Q: A phenylalanine on one of the target's helices lies against this nanobody, with acidic, basic and greasy side chains around it. The target is a DUF4890 domain-containing protein from an unclassified Sphingobacterium.

Target sequence: MKKLLSIAFAAALTVGVASAQETKPAERDYFIAKNVTESIVKSLTEKLALTKPQQDSIAKHVLISAKQETDILEAQGVAIKTKREQQEANLKARTAKVKTFLTKEQLDKWAKISKEEEEEEN

Starting nanobody: QVQLQESGGGLVQPGGSLRLSCAASGSTSSIFFMGWYRQVPGKERELVATISTSGNTFFADSARGRFTISRGNAKNTVYLQMNNLKPEDTAVYYCWSLLSKGYLTETWGQGTQVTVSS

Computed backbone of the complex, before any changes:
Amino acid sequence: MKKLLSIAFAAALTVGVASAQETKPAERDYFIAKNVTESIVKSLTEKLALTKPQQDSIAKHVLISAKQETDILEAQGVAIKTKREQQEANLKARTAKVKTFLTKEQLDKWAKISKEEEEEEN
Amino acid sequence: QVQLQESGGGLVQPGGSLRLSCAASGSTSSIFFMGWYRQVPGKERELVATISTSGNTFFADSARGRFTISRGNAKNTVYLQMNNLKPEDTAVYYCWSLLSKGYLTETWGQGTQVTVSS
């Protein structure tokens, strides 16, 4: 997976129209990131009753985070511990940014839902 | 803690068809994607097809038009229908899933052999 992505990315760059002729790994990564973003925004909307402006703002930042996650997952030559640290930092930053778009009531509701979900998993 | 179990591999003549199945068990609510990769000995695994929990699909160019991917009614099983098989489709096919519990992780099946030969 990682070598295929690296090779395809390099080949796309040598063509000089990388944005218009994304490699198969880049297309896959965007497909993943877009679908992850849609799922997260849908879940938050159902849980917190997000308004459309909130959904749009959150989606932009979640998409950036999801693309970074695919990069982290596929990075070559990076220790598993380091990848986990990068993933945790990405999640923390995404969560913090999402919270800036929420009302106090939505924040309180999210904290309660998150605690309940954590307890059920334990 | 998701486990993937493949089935349906085997020997088939060129032009033939096979249907691969993959059943997920364990903490399946965290699955965002399921799909199939394949590997020829000495080569890297390569994507064949993937499907999201919402039913959105993505195919490698080598599979587009010949293969289809679908989910079962319970959404914990994925199927790869492979038609018009060619000798170059010979590989070990691995079920793959992408899970999220805050961040993304991969889980792989043990693989099933597909051999396309006269």

What kind of evidence is there?

A: Every structure and binding verdict here is computed, and none is measured. Numbering runs sequentially along each chain, with no antibody scheme. Each mutant carries one substitution in the nanobody and is compared with the baseline, the best design so far.

Q: Take phenylalanine 58 to leucine, in CDR2. The ring rests against the target's Glu27, Arg28 and Phe31. Is this mutant predicted to out-bind the baseline?

A: No, it falls far short, and no reliable bound pose emerges. Leucine is still hydrophobic, but probably lacks the broad, flat face needed to cover those three residues.

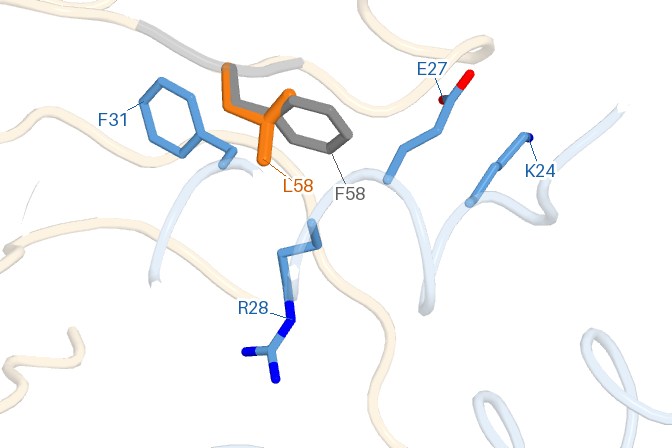
Phenylalanine 58 to leucine, laid onto the baseline pose near Glu27, Arg28 and Phe31, with the old side chain gray, the new one orange and target residues blue. Each close-up shows one of several predicted models, with close polar atoms joined by dashes; the text follows the consensus of the predictions, so the two can differ.

Q: Evaluate tryptophan 96 to methionine, at the base of CDR3, where the ring touches the target's Ile32.

A: It probably underperforms the baseline by a wide margin, with no dependable placement on the target. A flexible chain may be a poor stand-in for a large, rigid ring.

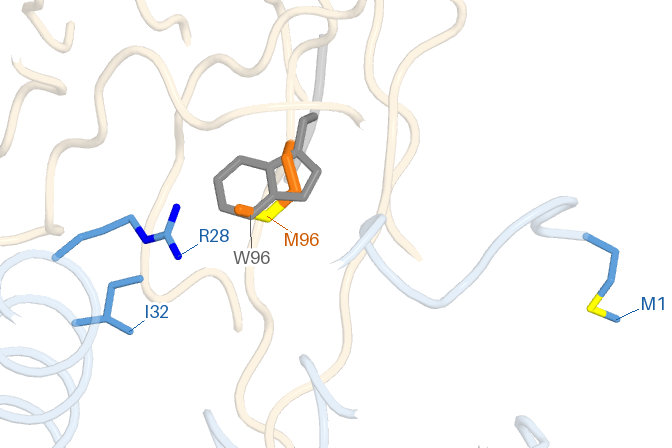
Tryptophan 96 to methionine, with the target's Arg28 and Ile32.

Q: Gly102 in CDR3 only grazes the target's Glu69, Leu91 and Arg94. Good or bad for predicted binding: glycine 102 to glutamine?

A: Neither, so glycine stays. Glutamine settles against Leu91, which suggests there is room for a side chain but little to gain from this one.

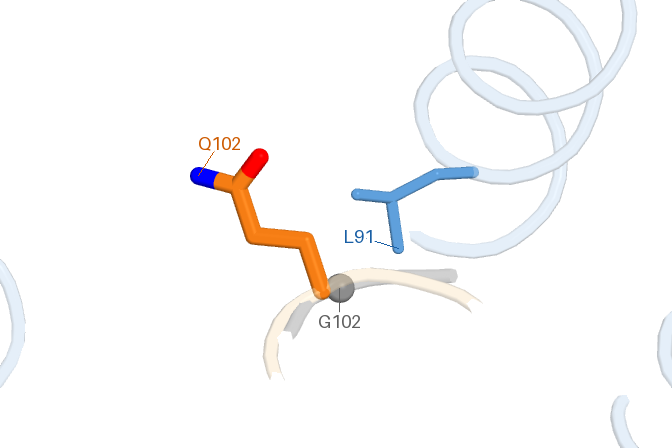
Glycine 102 to glutamine, beside the target's Leu91.

Q: Leu104 in CDR3 leans on the target's Glu69, and its backbone hydrogen-bonds to Glu69 and Gln87. Where should leucine 104 to proline rank?

A: Far below the baseline in predicted binding, without a credible pose. Proline has no backbone NH to donate and restricts the loop's shape, so it likely disrupts those bonds.

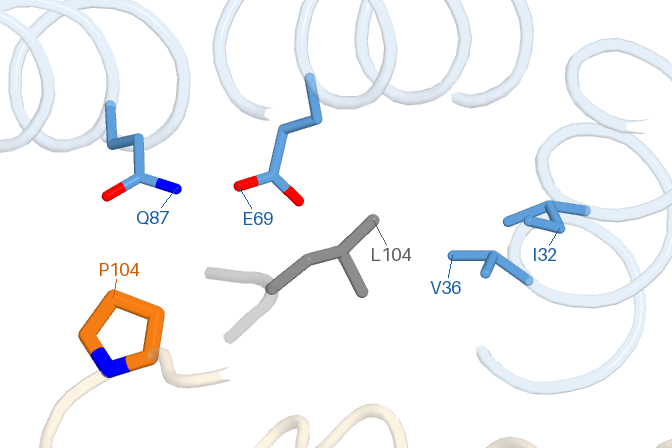
Leucine 104 to proline, laid onto the baseline pose near the target's Val36, Glu69 and Gln87.

Q: The nanobody's Phe32, in CDR1, sits on the target's Val36. Can phenylalanine 32 to leucine beat the baseline?

A: Yes, it is predicted to, and Leu32 is carried forward. It only brushes Val36 and Ser39, so added contact does not explain the gain. Perhaps a smaller side chain lets the loop sit more comfortably.

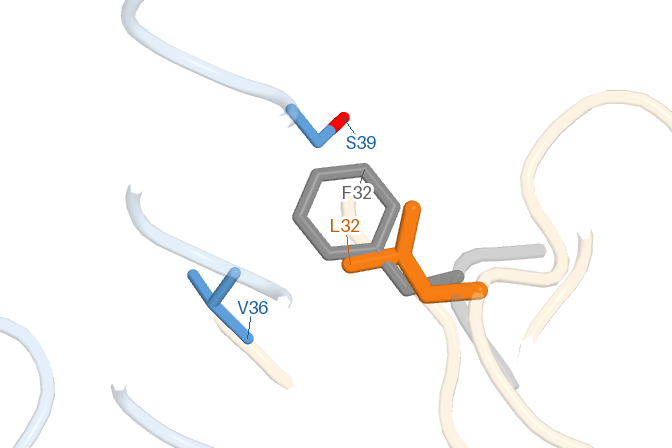
Phenylalanine 32 to leucine, with the target's Val36 and Ser39.

Q: In this baseline, Leu104 touches the target's Val36, Glu69 and Leu73 and keeps both backbone bonds. Assess leucine 104 to phenylalanine.

A: It is predicted to bind more weakly than the baseline. The ring keeps those bonds and meets Ile32, Val36, Glu69 and Thr70, but leaves Leu73. The nanobody's Phe33 and Glu106 pick up the target's Val36 and Leu73 respectively, while Gly102 loses a backbone hydrogen bond to the target's Arg94. The extra bulk may nudge the loop out of place.

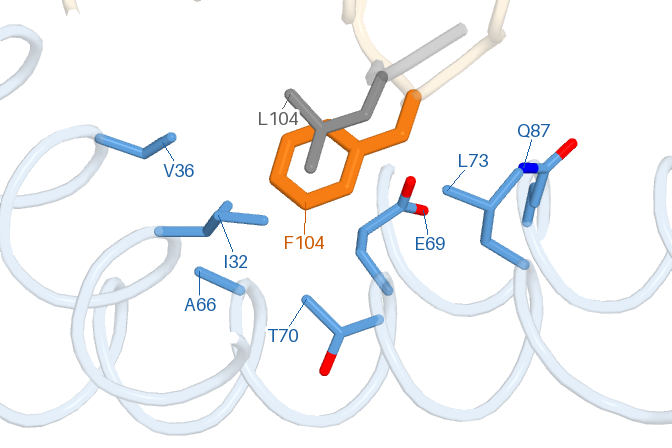
Leucine 104 to phenylalanine, among the target's Ile32, Val36, Glu69, Thr70, Leu73 and Gln87.

Q: Tyr103 in CDR3 lies against the target's Arg84 and Gln87. Is tyrosine 103 to isoleucine good or bad for binding?

A: Good, by prediction, and Ile103 joins the baseline. It contacts Gln87, Glu88 and Leu91, while the nanobody's Leu32 closes onto the target's Val36. A compact, branched side chain seems to suit this helix face, with Leu91 offering a hydrophobic partner.

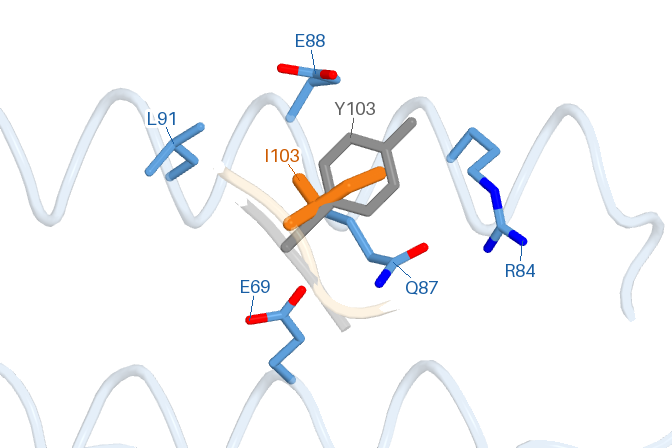
Tyrosine 103 to isoleucine, with the target's Arg84, Gln87, Glu88 and Leu91.

Q: Phe33 in CDR1 spans the target's Phe31, Ile32 and Asn35. How does phenylalanine 33 to isoleucine rank?

A: Below the baseline in modelled binding. Isoleucine keeps only Asn35, and the nanobody's Thr50 also loses the target's Phe31. The shorter side chain apparently cannot reach the hydrophobic part of the patch.

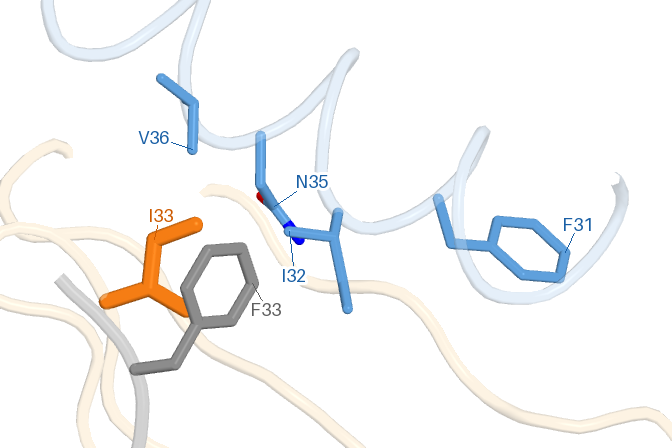
Phenylalanine 33 to isoleucine, facing the target's Phe31, Ile32 and Asn35.

Q: Leu98 in CDR3 makes just glancing contact with the target's Ile32 and Leu73. Is leucine 98 to proline expected to bind more tightly?

A: No, it is predicted to be much weaker. Proline finds no steady contact and the pose shifts. The nanobody's Phe33 and Thr50 come off the target's Phe31, and its Asn56 loses a hydrogen bond to Asn35. Proline plausibly distorts CDR3, with effects across the interface.

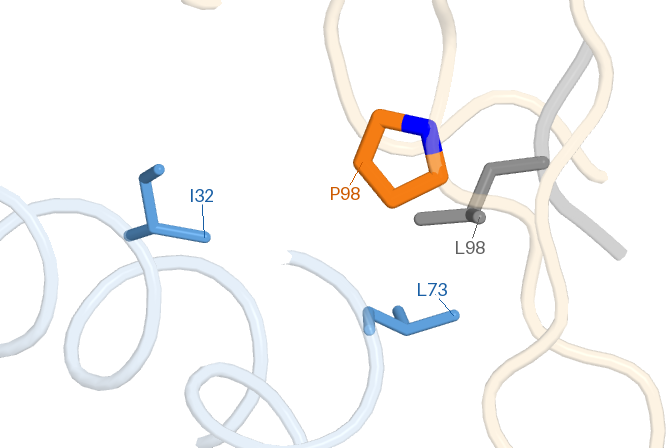
Leucine 98 to proline, near the target's Ile32 and Leu73.

Q: Trp96 now only skims the target's Ile32. Evaluate tryptophan 96 to leucine.

A: It probably does far worse than the baseline, and yields no trustworthy pose, just as with methionine. So little contact cannot explain that. The ring may instead brace the nanobody's own binding surface.

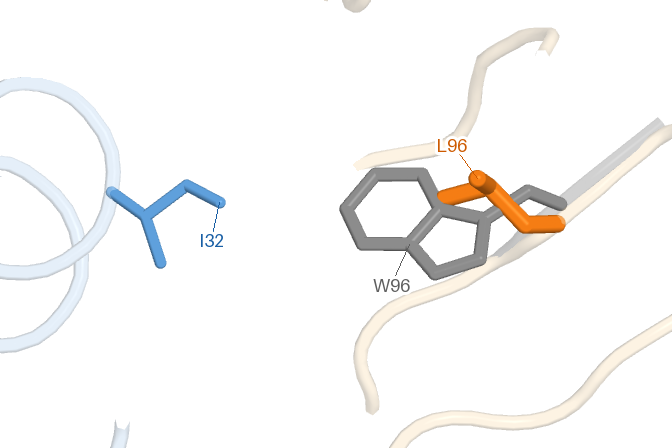
Tryptophan 96 to leucine, laid onto the baseline pose beside the target's Ile32.

Q: Phe58 still covers the target's Glu27, Arg28 and Phe31. Good or bad: phenylalanine 58 to tyrosine?

A: Bad for predicted binding, though less so than leucine. Tyrosine hydrogen-bonds to Glu27 and still touches it and Phe31, but gives up Arg28. The new bond apparently fails to repay the lost packing.

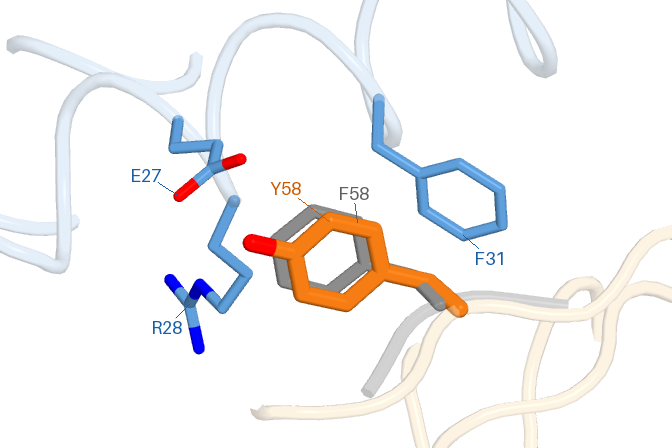
Phenylalanine 58 to tyrosine, with the target's Glu27, Arg28 and Phe31.

Q: Given Leu98's light touch on the target's Ile32 and Leu73, where does leucine 98 to tyrosine rank?

A: Far below the baseline in the prediction, with no convincing pose. The ring may be too large for the space. Together with proline, it suggests that this position is particular about shape despite making little contact.

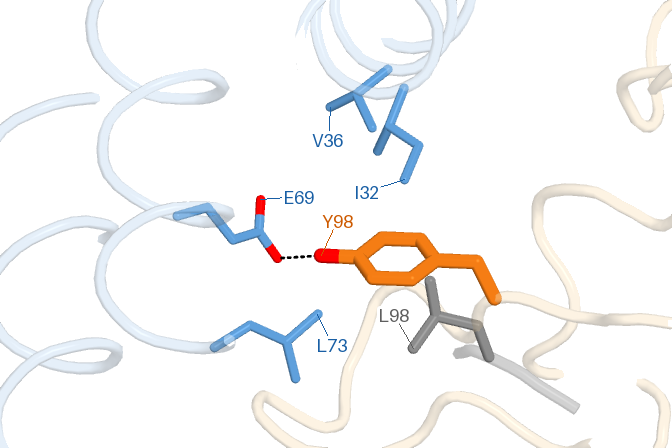
Leucine 98 to tyrosine, with the target's Ile32, Val36, Glu69 and Leu73.

Q: The nanobody's Leu32 rests on the target's Val36. Is leucine 32 to isoleucine predicted to out-bind the baseline?

A: No, the prediction is roughly a tie, and leucine stays. Isoleucine also meets Val36, so a medium aliphatic side chain seems to serve whichever way it branches.

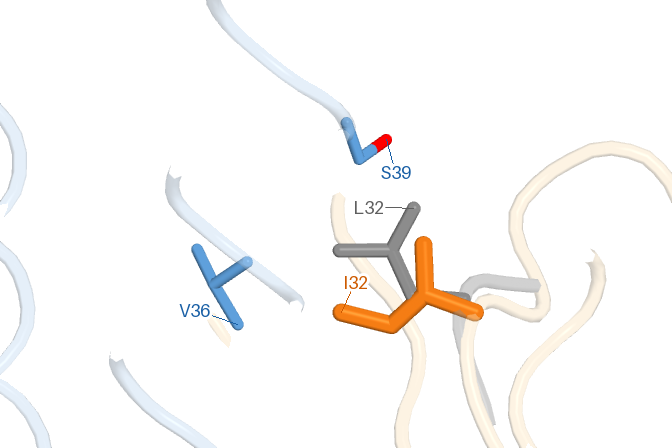
Leucine 32 to isoleucine, next to the target's Val36 and Ser39.

Q: Assess phenylalanine 33 to asparagine, replacing the ring that lies on the target's Phe31, Ile32 and Asn35.

A: It probably trails the baseline badly, and the complex cannot be placed with confidence. Isoleucine at least remains hydrophobic, whereas a small polar amide likely sacrifices both reach and greasy surface.

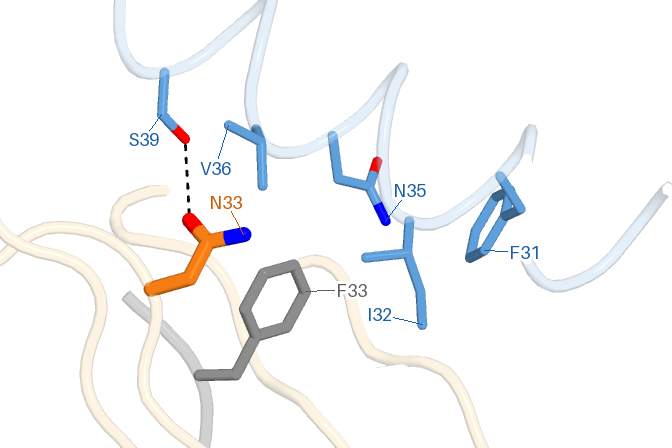
Phenylalanine 33 to asparagine, with the target's Phe31, Ile32, Asn35 and Val36.

Q: Ile103 contacts the target's Gln87, Glu88 and Leu91. Is isoleucine 103 to phenylalanine good or bad?

A: Very bad for expected binding. The ring touches Arg84, Gln87 and Glu88 but misses Leu91, as tyrosine does. Shape therefore seems to matter here beyond hydrophobicity alone, though the contacts hardly account for so large a drop.

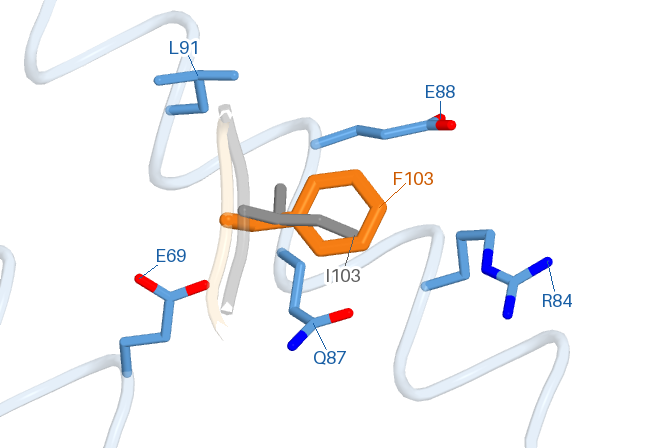
Isoleucine 103 to phenylalanine, with the target's Arg84, Gln87, Glu88 and Leu91.

Q: Ser52 in CDR2 is at the edge of contact with the target's Asn35. How should serine 52 to valine be ranked?

A: Above the baseline in predicted binding, so Val52 is kept. It fits against the target's Phe31 and Asn35, probably filling a small gap beside the ring. The nanobody's Leu32, Phe33 and Asp61 also gain contact with the target's Ser39, Val36 and Lys24, respectively.

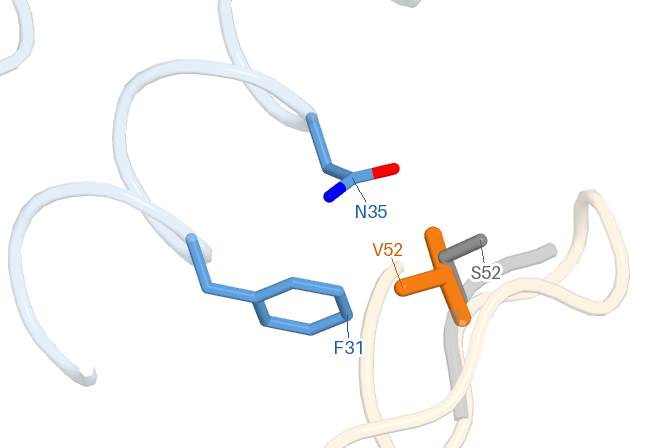
Serine 52 to valine, beside the target's Phe31 and Asn35.

Q: Can phenylalanine 58 to arginine, at the position covering the target's Glu27, Arg28 and Phe31, improve on the baseline?

A: No, its predicted binding falls far short. Arginine holds only Phe31 and the pose moves. The nanobody's Leu47 leaves the target's Arg28, and its Asp61 loses both packing and a salt bridge with Lys24. A positive charge may be unwelcome so near those two basic residues.

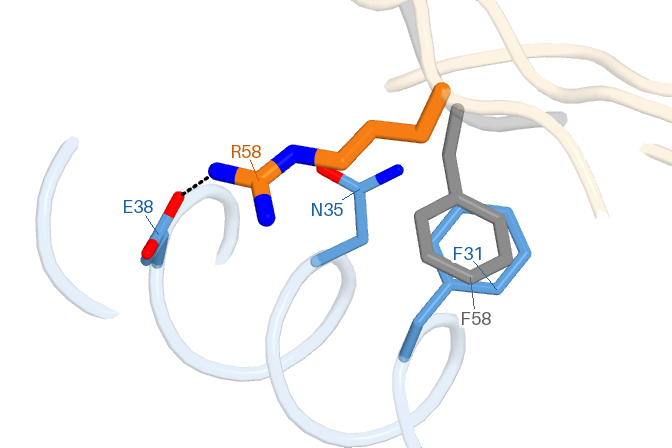
Phenylalanine 58 to arginine, with the old binder laid onto the new pose near the target's Phe31, Asn35 and Glu38.

Q: Val52 lies against the target's Phe31 and Asn35. Evaluate valine 52 to tyrosine.

A: It probably underperforms the baseline greatly, and no reliable pose is found. A gap that serine underfills and valine suits is likely too tight for a ring.

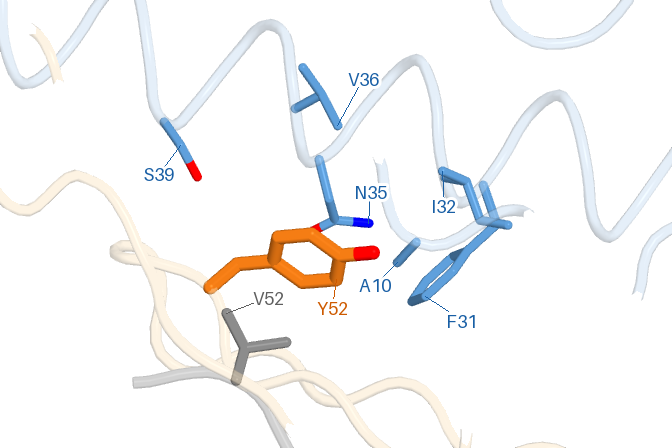
Valine 52 to tyrosine, with the target's Phe31, Ile32, Asn35 and Val36.

Q: Which design comes out best?

A: The one combining phenylalanine 32 to leucine, tyrosine 103 to isoleucine and serine 52 to valine. It is predicted to bind far better than the starting nanobody, with a confidently modelled interface.

Final nanobody: QVQLQESGGGLVQPGGSLRLSCAASGSTSSILFMGWYRQVPGKERELVATIVTSGNTFFADSARGRFTISRGNAKNTVYLQMNNLKPEDTAVYYCWSLLSKGILTETWGQGTQVTVSS

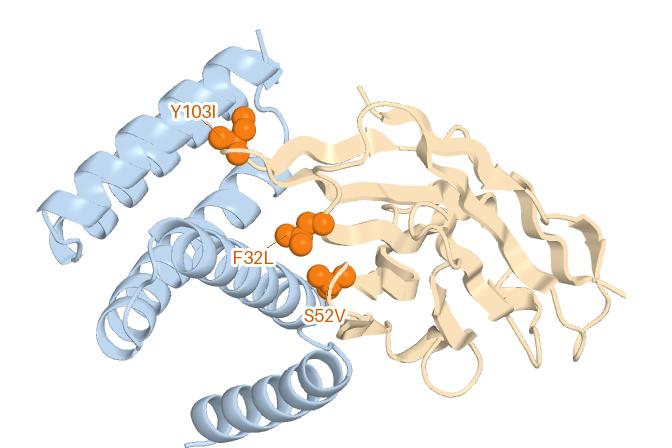
The final complex, with the target pale blue, the nanobody pale orange and the side chains that differ from the start as orange spheres.

Q: What does this target want from a binder?

A: The predictions favor a close hydrophobic fit around the target's Phe31: phenylalanines at nanobody positions 33 and 58, and a small branched valine at 52. Thr50 and Asn56 complete that cluster, with Asn56 hydrogen-bonding to the target's Asn35. Leucine or isoleucine at 32 suits the target's Val36.

In CDR3, they favor isoleucine at 103, reaching the target's Leu91, and leucine at 104, with its backbone free to bond to the target's Glu69 and Gln87. Trp96 and Leu98 are best retained despite their sparse contacts. Salt bridges from the nanobody's Asp61 and Lys101 to the target's Lys24 and Glu121 also appear, though no substitution tests them.

They disfavor proline at 98 or 104, aromatic rings at 32, 52, 98, 103 or 104, smaller replacements for the rings at 33, 58 and 96, and a hydroxyl or positive charge at 58.